Antibody Fv variants against a Pseudomonas DUF3077 domain-containing protein

Target: MDKLVPAPPAPERQFFTTTPDLSFEDALAHASSVLRCAAVAAQTAGDQLDGPSRTLVLSVMHLVDMASVMVDRSLECVLPR

Starting Fv (heavy chain HC, light chain LC, each numbered sequentially): VH: QVQLQESGPGLVKPSETLSLTCTVSGFSISNRKWHWVRQAPGKGLEWLGVINGRGGTNYNTPFTSRLTISVDTSKNQFSLKLSSVTAADTAVYYCARSDVLLFDHWGQGTLVTVSS VL: EIVLTQSPDFQSVTPKEKVTITCRASQSVFANLHWYQQKPDQSPKLLIKHAFESVSGIPSRFSGSGSGTDFTLTINSLEAEDAATYYCQQRSGGKYTFGQGTKLEIK

Modelled complex:
Amino acid sequence: MDKLVPAPPAPERQFFTTTPDLSFEDALAHASSVLRCAAVAAQTAGDQLDGPSRTLVLSVMHLVDMASVMVDRSLECVLPR
Amino acid sequence: QVQLQESGPGLVKPSETLSLTCTVSGFSISNRKWHWVRQAPGKGLEWLGVINGRGGTNYNTPFTSRLTISVDTSKNQFSLKLSSVTAADTAVYYCARSDVLLFDHWGQGTLVTVSS
Amino acid sequence: EIVLTQSPDFQSVTPKEKVTITCRASQSVFANLHWYQQKPDQSPKLLIKHAFESVSGIPSRFSGSGSGTDFTLTINSLEAEDAATYYCQQRSGGKYTFGQGTKLEIK
Repeated sequence: MDKLVPAPPAPERQFFTTTPDLSFEDALAHASSVLRCAAVAAQTAGDQLDGPSRTLVLSVMHLVDMASVMVDRSLECVLPR
Repeated sequence: QVQLQESGPGLVKPSETLSLTCTVSGFSISNRKWHWVRQAPGKGLEWLGVINGRGGTNYNTPFTSRLTISVDTSKNQFSLKLSSVTAADTAVYYCARSDVLLFDHWGQGTLVTVSS
Repeated sequence: EIVLTQSPDFQSVTPKEKVTITCRASQSVFANLHWYQQKPDQSPKLLIKHAFESVSGIPSRFSGSGSGTDFTLTINSLEAEDAATYYCQQRSGGKYTFGQGTKLEIK
């Protein structure tokens, strides 16, 4: 009785914006792809800047890269359904 | 620096078991995932299955009843056993390492012929 | 489950020309489509990763594009050494699949 188990999330909290039938692995693979594109976009924008603005935007790129590593690590831990 | 090398008999009789070993050097087999891929003469690449350093496996659907992949971390090796072989199993067999979604290292391949 | 279909199956090409190979997935693989080169009697070699990312040691004449279901490998100025078979590959549902291959030969 001491352990609360949350109710299953509503459809919106289960990635409402994702395509139907998307598996957990496929959702992570999609997130990995989105993060790679975001890092490229941030690098491109940062390369057009200088001074503190450049540093700020390239810092965002590095944060995105760190998140991408964590997603890829999660994908590596997924084994067959 | 990472190198994979296939070894095993090049000739196997029909109905018997095809057995191959991949020896990994320059990298611990306990990390990443390890695959068998084959290529029949004149044909394309066919993924057979994967194993991780803890023995977790996933097999391509047509092979689930005949294929066993195993790992020996003390020897830094993983292996393939394919039972009840026929001439259709004649192929070059590759071992490979994956980097999450792709194959970044391949062995040189070994031809296995299934013939009386 | 996901089928990768390459076009063309075979192409005879002239050095210095631009060559384009396509790969179509039966369902979206996002940008997680990878390209390999296999020369005769050799193992495959990773050429382009994640649809468009370069691989260290691969000549800059090779590039990739696409996302979702339609992907393209481009060789901007073909060299004689590029005569090989090219494969696309994806992973989904824990399983890996390859396209049927595109063979390039030099005229």

All structures and effects of edits here are computed predictions, not measurements.

The first variant is LC F30Q + LC H50E. LC F30 rests against target H30, and LC H50 hydrogen-bonds to target R36. The model suggests that the pair leaves affinity far lower than before. No reliable pose emerges, so contacts cannot explain the drop, and the start remains the running best.

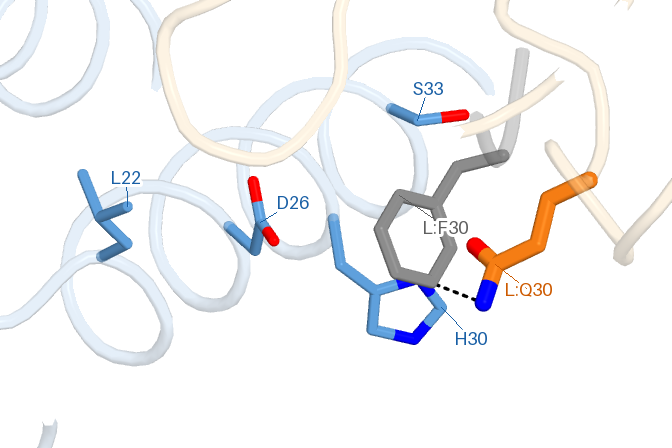
LC F30Q near target D26 and H30, with the old side chain gray, the new one orange and target residues blue. In every panel, a dashed line is a polar contact in that particular model; the text follows the consensus of the predictions, so the two can differ.

HC N58F + LC F30H changes residues touching target P80 and H30, respectively. The thing to know is that it leaves the predicted interaction about the same, so neither edit stays. Both contacts survive, and LC H30 adds a hydrogen bond to target H30. One ring can apparently stand in for another there.

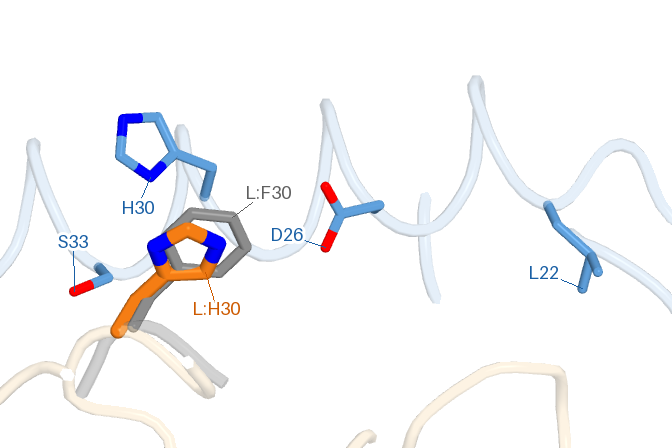
LC F30H beside target H30 and S33.

In HC R32H + HC N58K + LC G93K, the old residues graze target E76, contact P80 and hydrogen-bond to D26, respectively. This variant is predicted to bind about as well as the running best and is set aside. The E76 contact fades while the others persist. The D26 bond uses the binder's backbone, which probably explains why lysine fits.

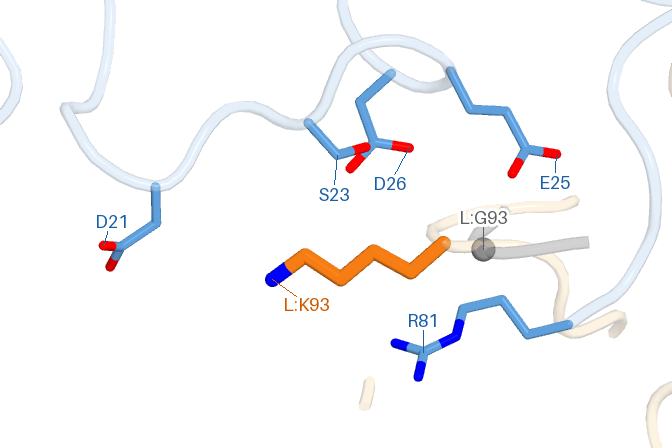
LC G93K near target E25 and D26.

HC R32N + HC V100G + LC G93S revisits two of those positions and removes a valine lying against target D72, L75 and E76. As modelled, it binds much like the running best, which stands. The glycine makes little contact, but HC L101 reaches target L75, and salt bridges link HC K33 to target E25 and LC R91 to target D26, perhaps compensating.

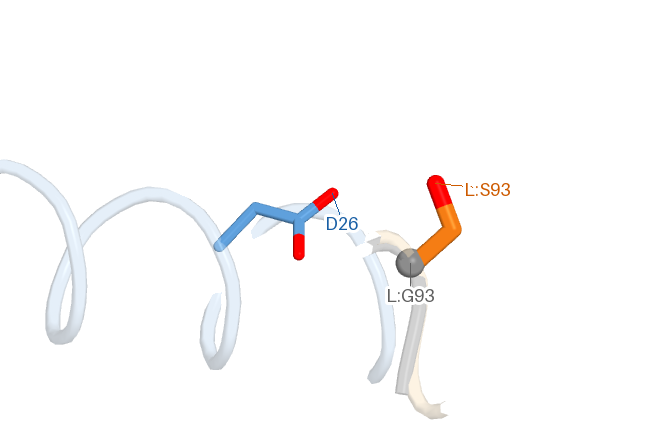
LC G93S at target D26, with the old binder laid onto the new pose.

HC V100S + LC G93K replaces the same valine and the glycine bonded to target D26. It seems not to matter for predicted binding and is not kept. The HC S100 backbone bonds to target E76, and the previous variant's gains elsewhere recur, suggesting the valine side chain is dispensable.

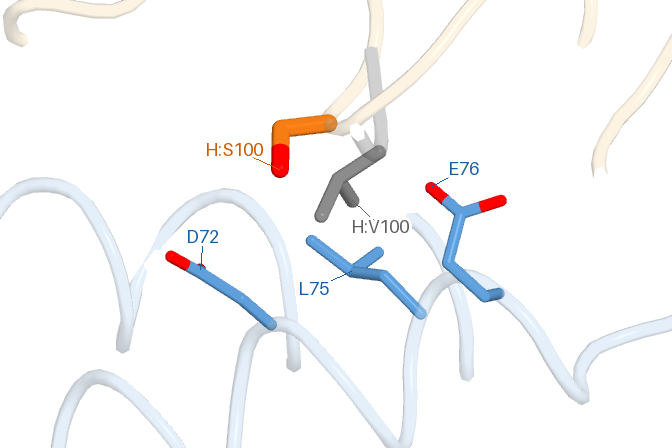
HC V100S among target D72, L75 and E76.

Next is LC A31T + LC S92R. The alanine's backbone bonds to target S33, while the serine skims target D26. The model suggests higher affinity than before, making this the running best. LC T31 keeps the backbone bond and adds another to target S33, as its small hydroxyl-bearing side chain allows, while LC R92 has no steady contact. The same salt bridges and HC L101 packing appear, but they also accompanied unchanged outcomes. The hydroxyl is therefore a plausible contributor, though neither edit is tested alone.

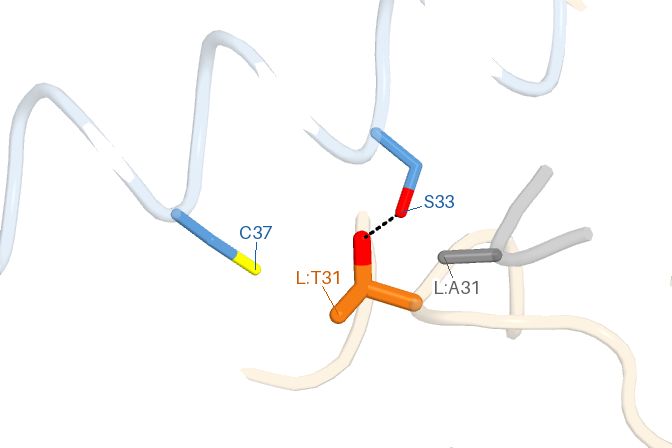
LC A31T beside target S33 and C37.

HC L101P + LC T31I replaces a leucine nestled against target A29 and L75, and the threonine bonded to target S33. The main point is that it greatly weakens the predicted interaction, so it is dropped. Proline loses contact, while isoleucine touches target S33 and C37 without hydrogen bonding. Bonds from LC N32 to target A29 and LC H50 to target R36 also vanish, suggesting a disrupted polar network.

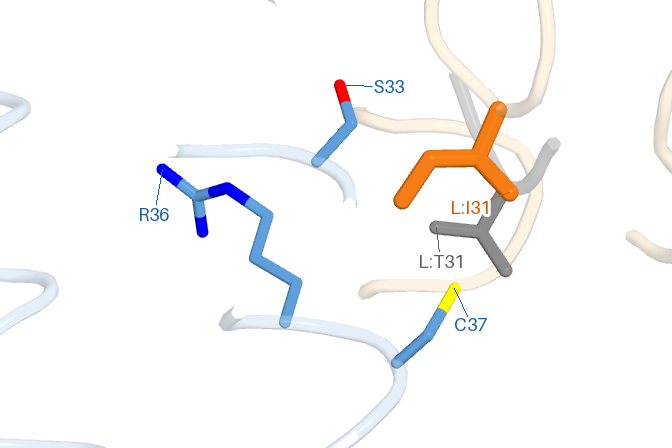
LC T31I near target S33, R36 and C37.

HC N52Y + HC V100L + HC L101M alters an asparagine touching target P80, a valine at target D72 and E76, and that same leucine. This variant is predicted to bind worse than the running best and is discarded. Those contacts persist and the tyrosine bonds to target E25, but HC K33 switches its salt bridge from target E25 to E76. Added bulk may force a less favorable arrangement.

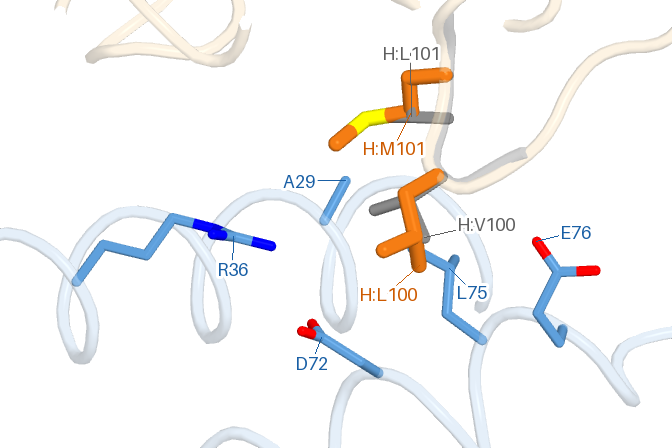
HC V100L + HC L101M near target A29, D72 and L75, with the old binder laid onto the new pose.

HC L101V + LC F30L + LC R91S changes that leucine, the ring against target H30, and the arginine bridging target E25 and D26. As computed, it binds far more loosely and is dropped. The pose shifts, and although LC L30 still touches the target, HC V101 and LC S91 do not. Losing a positive charge beside two acids is one likely cost.

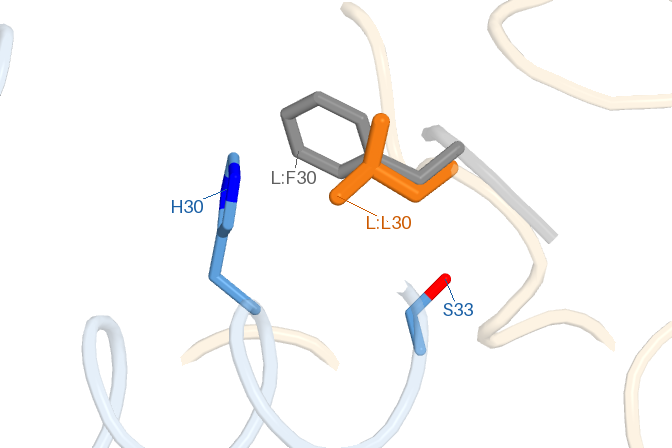
LC F30L beside target H30 and S33.

HC N52F + LC N32H replaces asparagines that touch target P80 and bond to the target A29 backbone, respectively. It seems to help predicted binding and becomes the running best. In a shifted pose, HC F52 covers target V78, L79 and P80, a nonpolar stretch that should suit a phenyl ring. LC H32 keeps its bond and adds contacts with target S32 and S33. Either edit could contribute.

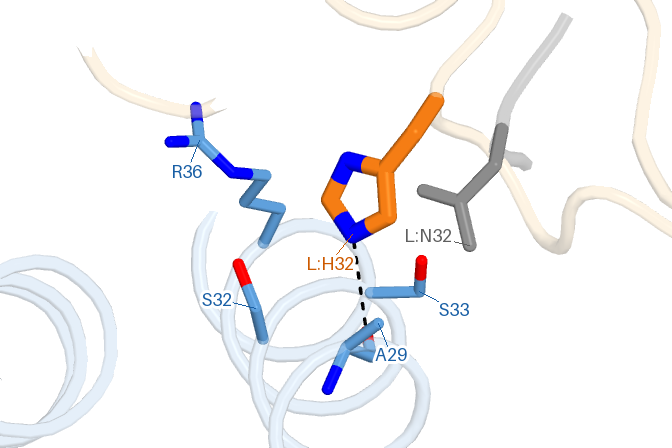
LC N32H near target A29, S32 and S33.

In HC L101I + LC F30P + LC F52Y, the leucine now only brushes target L75 and E76, LC F30 lies against target A29 and H30, and LC F52 covers target R36, C37 and V40. The model suggests far lower affinity, so nothing carries forward. With no trustworthy pose, loop distortion by proline is only a guess.

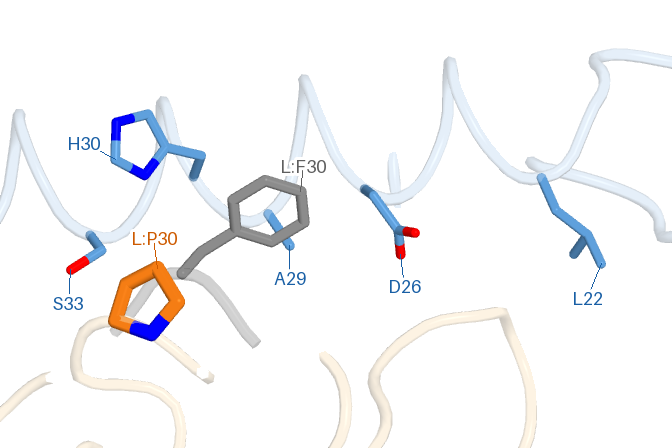
LC F30P near target A29 and H30.

HC F52N + LC G93S removes the ring covering target V78 to P80 and a glycine grazing target E25. The upshot is a roughly unchanged predicted interaction, and the running best stands. The pose moves, leaving HC N52 scarcely touching target P80 and LC S93 without a steady partner. HC K33 and LC R91 pick up target L79, possibly making up for the ring.

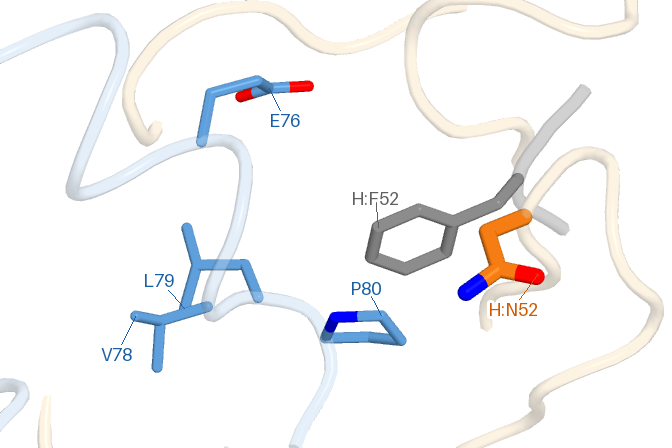
HC F52N beside target V78, L79 and P80.

HC R54K + LC H32N + LC G93S changes an arginine with no steady contact, the histidine at target A29, S32 and S33, and that same glycine. This variant is predicted to bind better than the running best and replaces it. HC K54 stays clear of the target, LC N32 keeps the target A29 bond, and the LC S93 backbone bonds to target D26. HC K33 also gains a bond to the target L75 backbone, so the benefit may lie in overall seating.

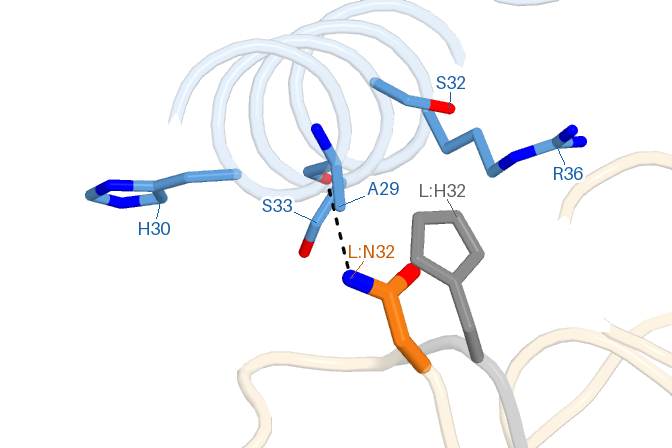
LC H32N near target A29, S32 and S33.

HC F52Y + HC V100L enlarges the ring on target C77, L79 and P80 and the valine at target D72 and E76. As modelled, it binds more loosely and is not kept. Tyrosine loses target C77, and HC K33 trades its bonds to the target L75 and V78 backbones for E76. Both variants with this tyrosine and leucine redirect HC K33, a possible cause, but neither separates the two edits.

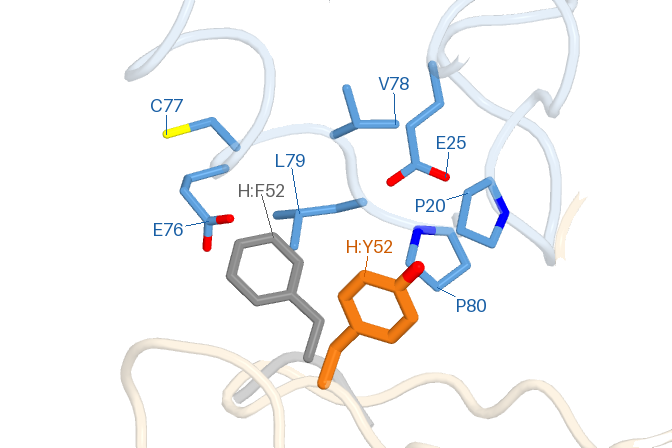
HC F52Y among target C77, L79 and P80.

LC E53R + LC G94E replaces a glutamate salt-bridged to target R36 and a glycine skimming target L22. It seems to hurt predicted binding badly and is dropped. LC R53 puts a positive charge beside target R36, probably turning attraction into repulsion, while LC E94 only grazes target R81.

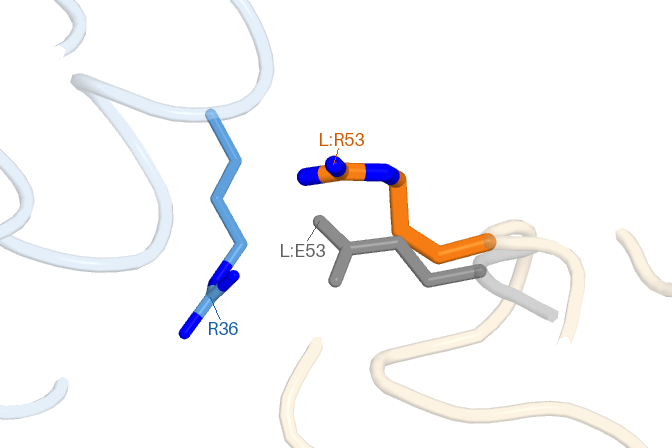
LC E53R beside target R36.

The overall best carries HC N52F + HC R54K + LC A31T + LC S92R + LC G93S and is predicted to bind far better than the start, with a confidently modelled interface.

Final sequence: VH: QVQLQESGPGLVKPSETLSLTCTVSGFSISNRKWHWVRQAPGKGLEWLGVIFGKGGTNYNTPFTSRLTISVDTSKNQFSLKLSSVTAADTAVYYCARSDVLLFDHWGQGTLVTVSS VL: EIVLTQSPDFQSVTPKEKVTITCRASQSVFTNLHWYQQKPDQSPKLLIKHAFESVSGIPSRFSGSGSGTDFTLTINSLEAEDAATYYCQQRRSGKYTFGQGTKLEIK

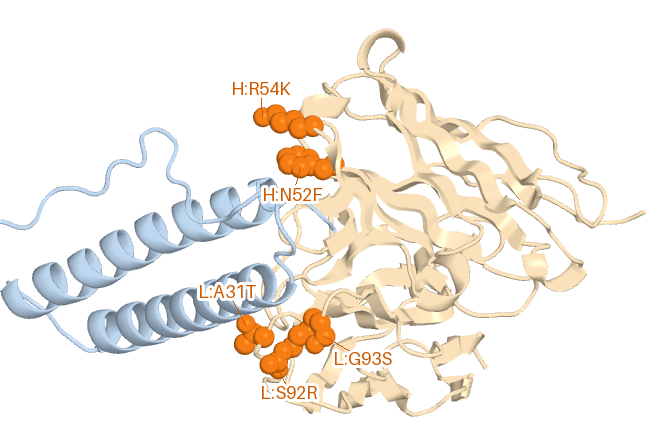
The final complex, with the target pale blue, the binder pale orange and side chains differing from the start as orange spheres.

Against this target, the predictions favor complementary charges, with LC R91 at target E25 and LC E53, alongside LC H50, at target R36. They favor small hydrogen-bonding residues, LC T31 and LC N32, at target S33 and A29, and HC K33 reaching the target backbone at L75 and V78. Rings suit LC 30 against target H30 and HC 52 against target L79 and P80, though the latter appears replaceable. HC 100 tolerates valine or smaller, and LC 93 accepts several side chains. Because edits always come in groups, the cautions are tentative: avoid reversing or removing those charges, glutamate at LC 50, proline in the contact loops, replacing HC L101, and pairing HC Y52 with HC L100.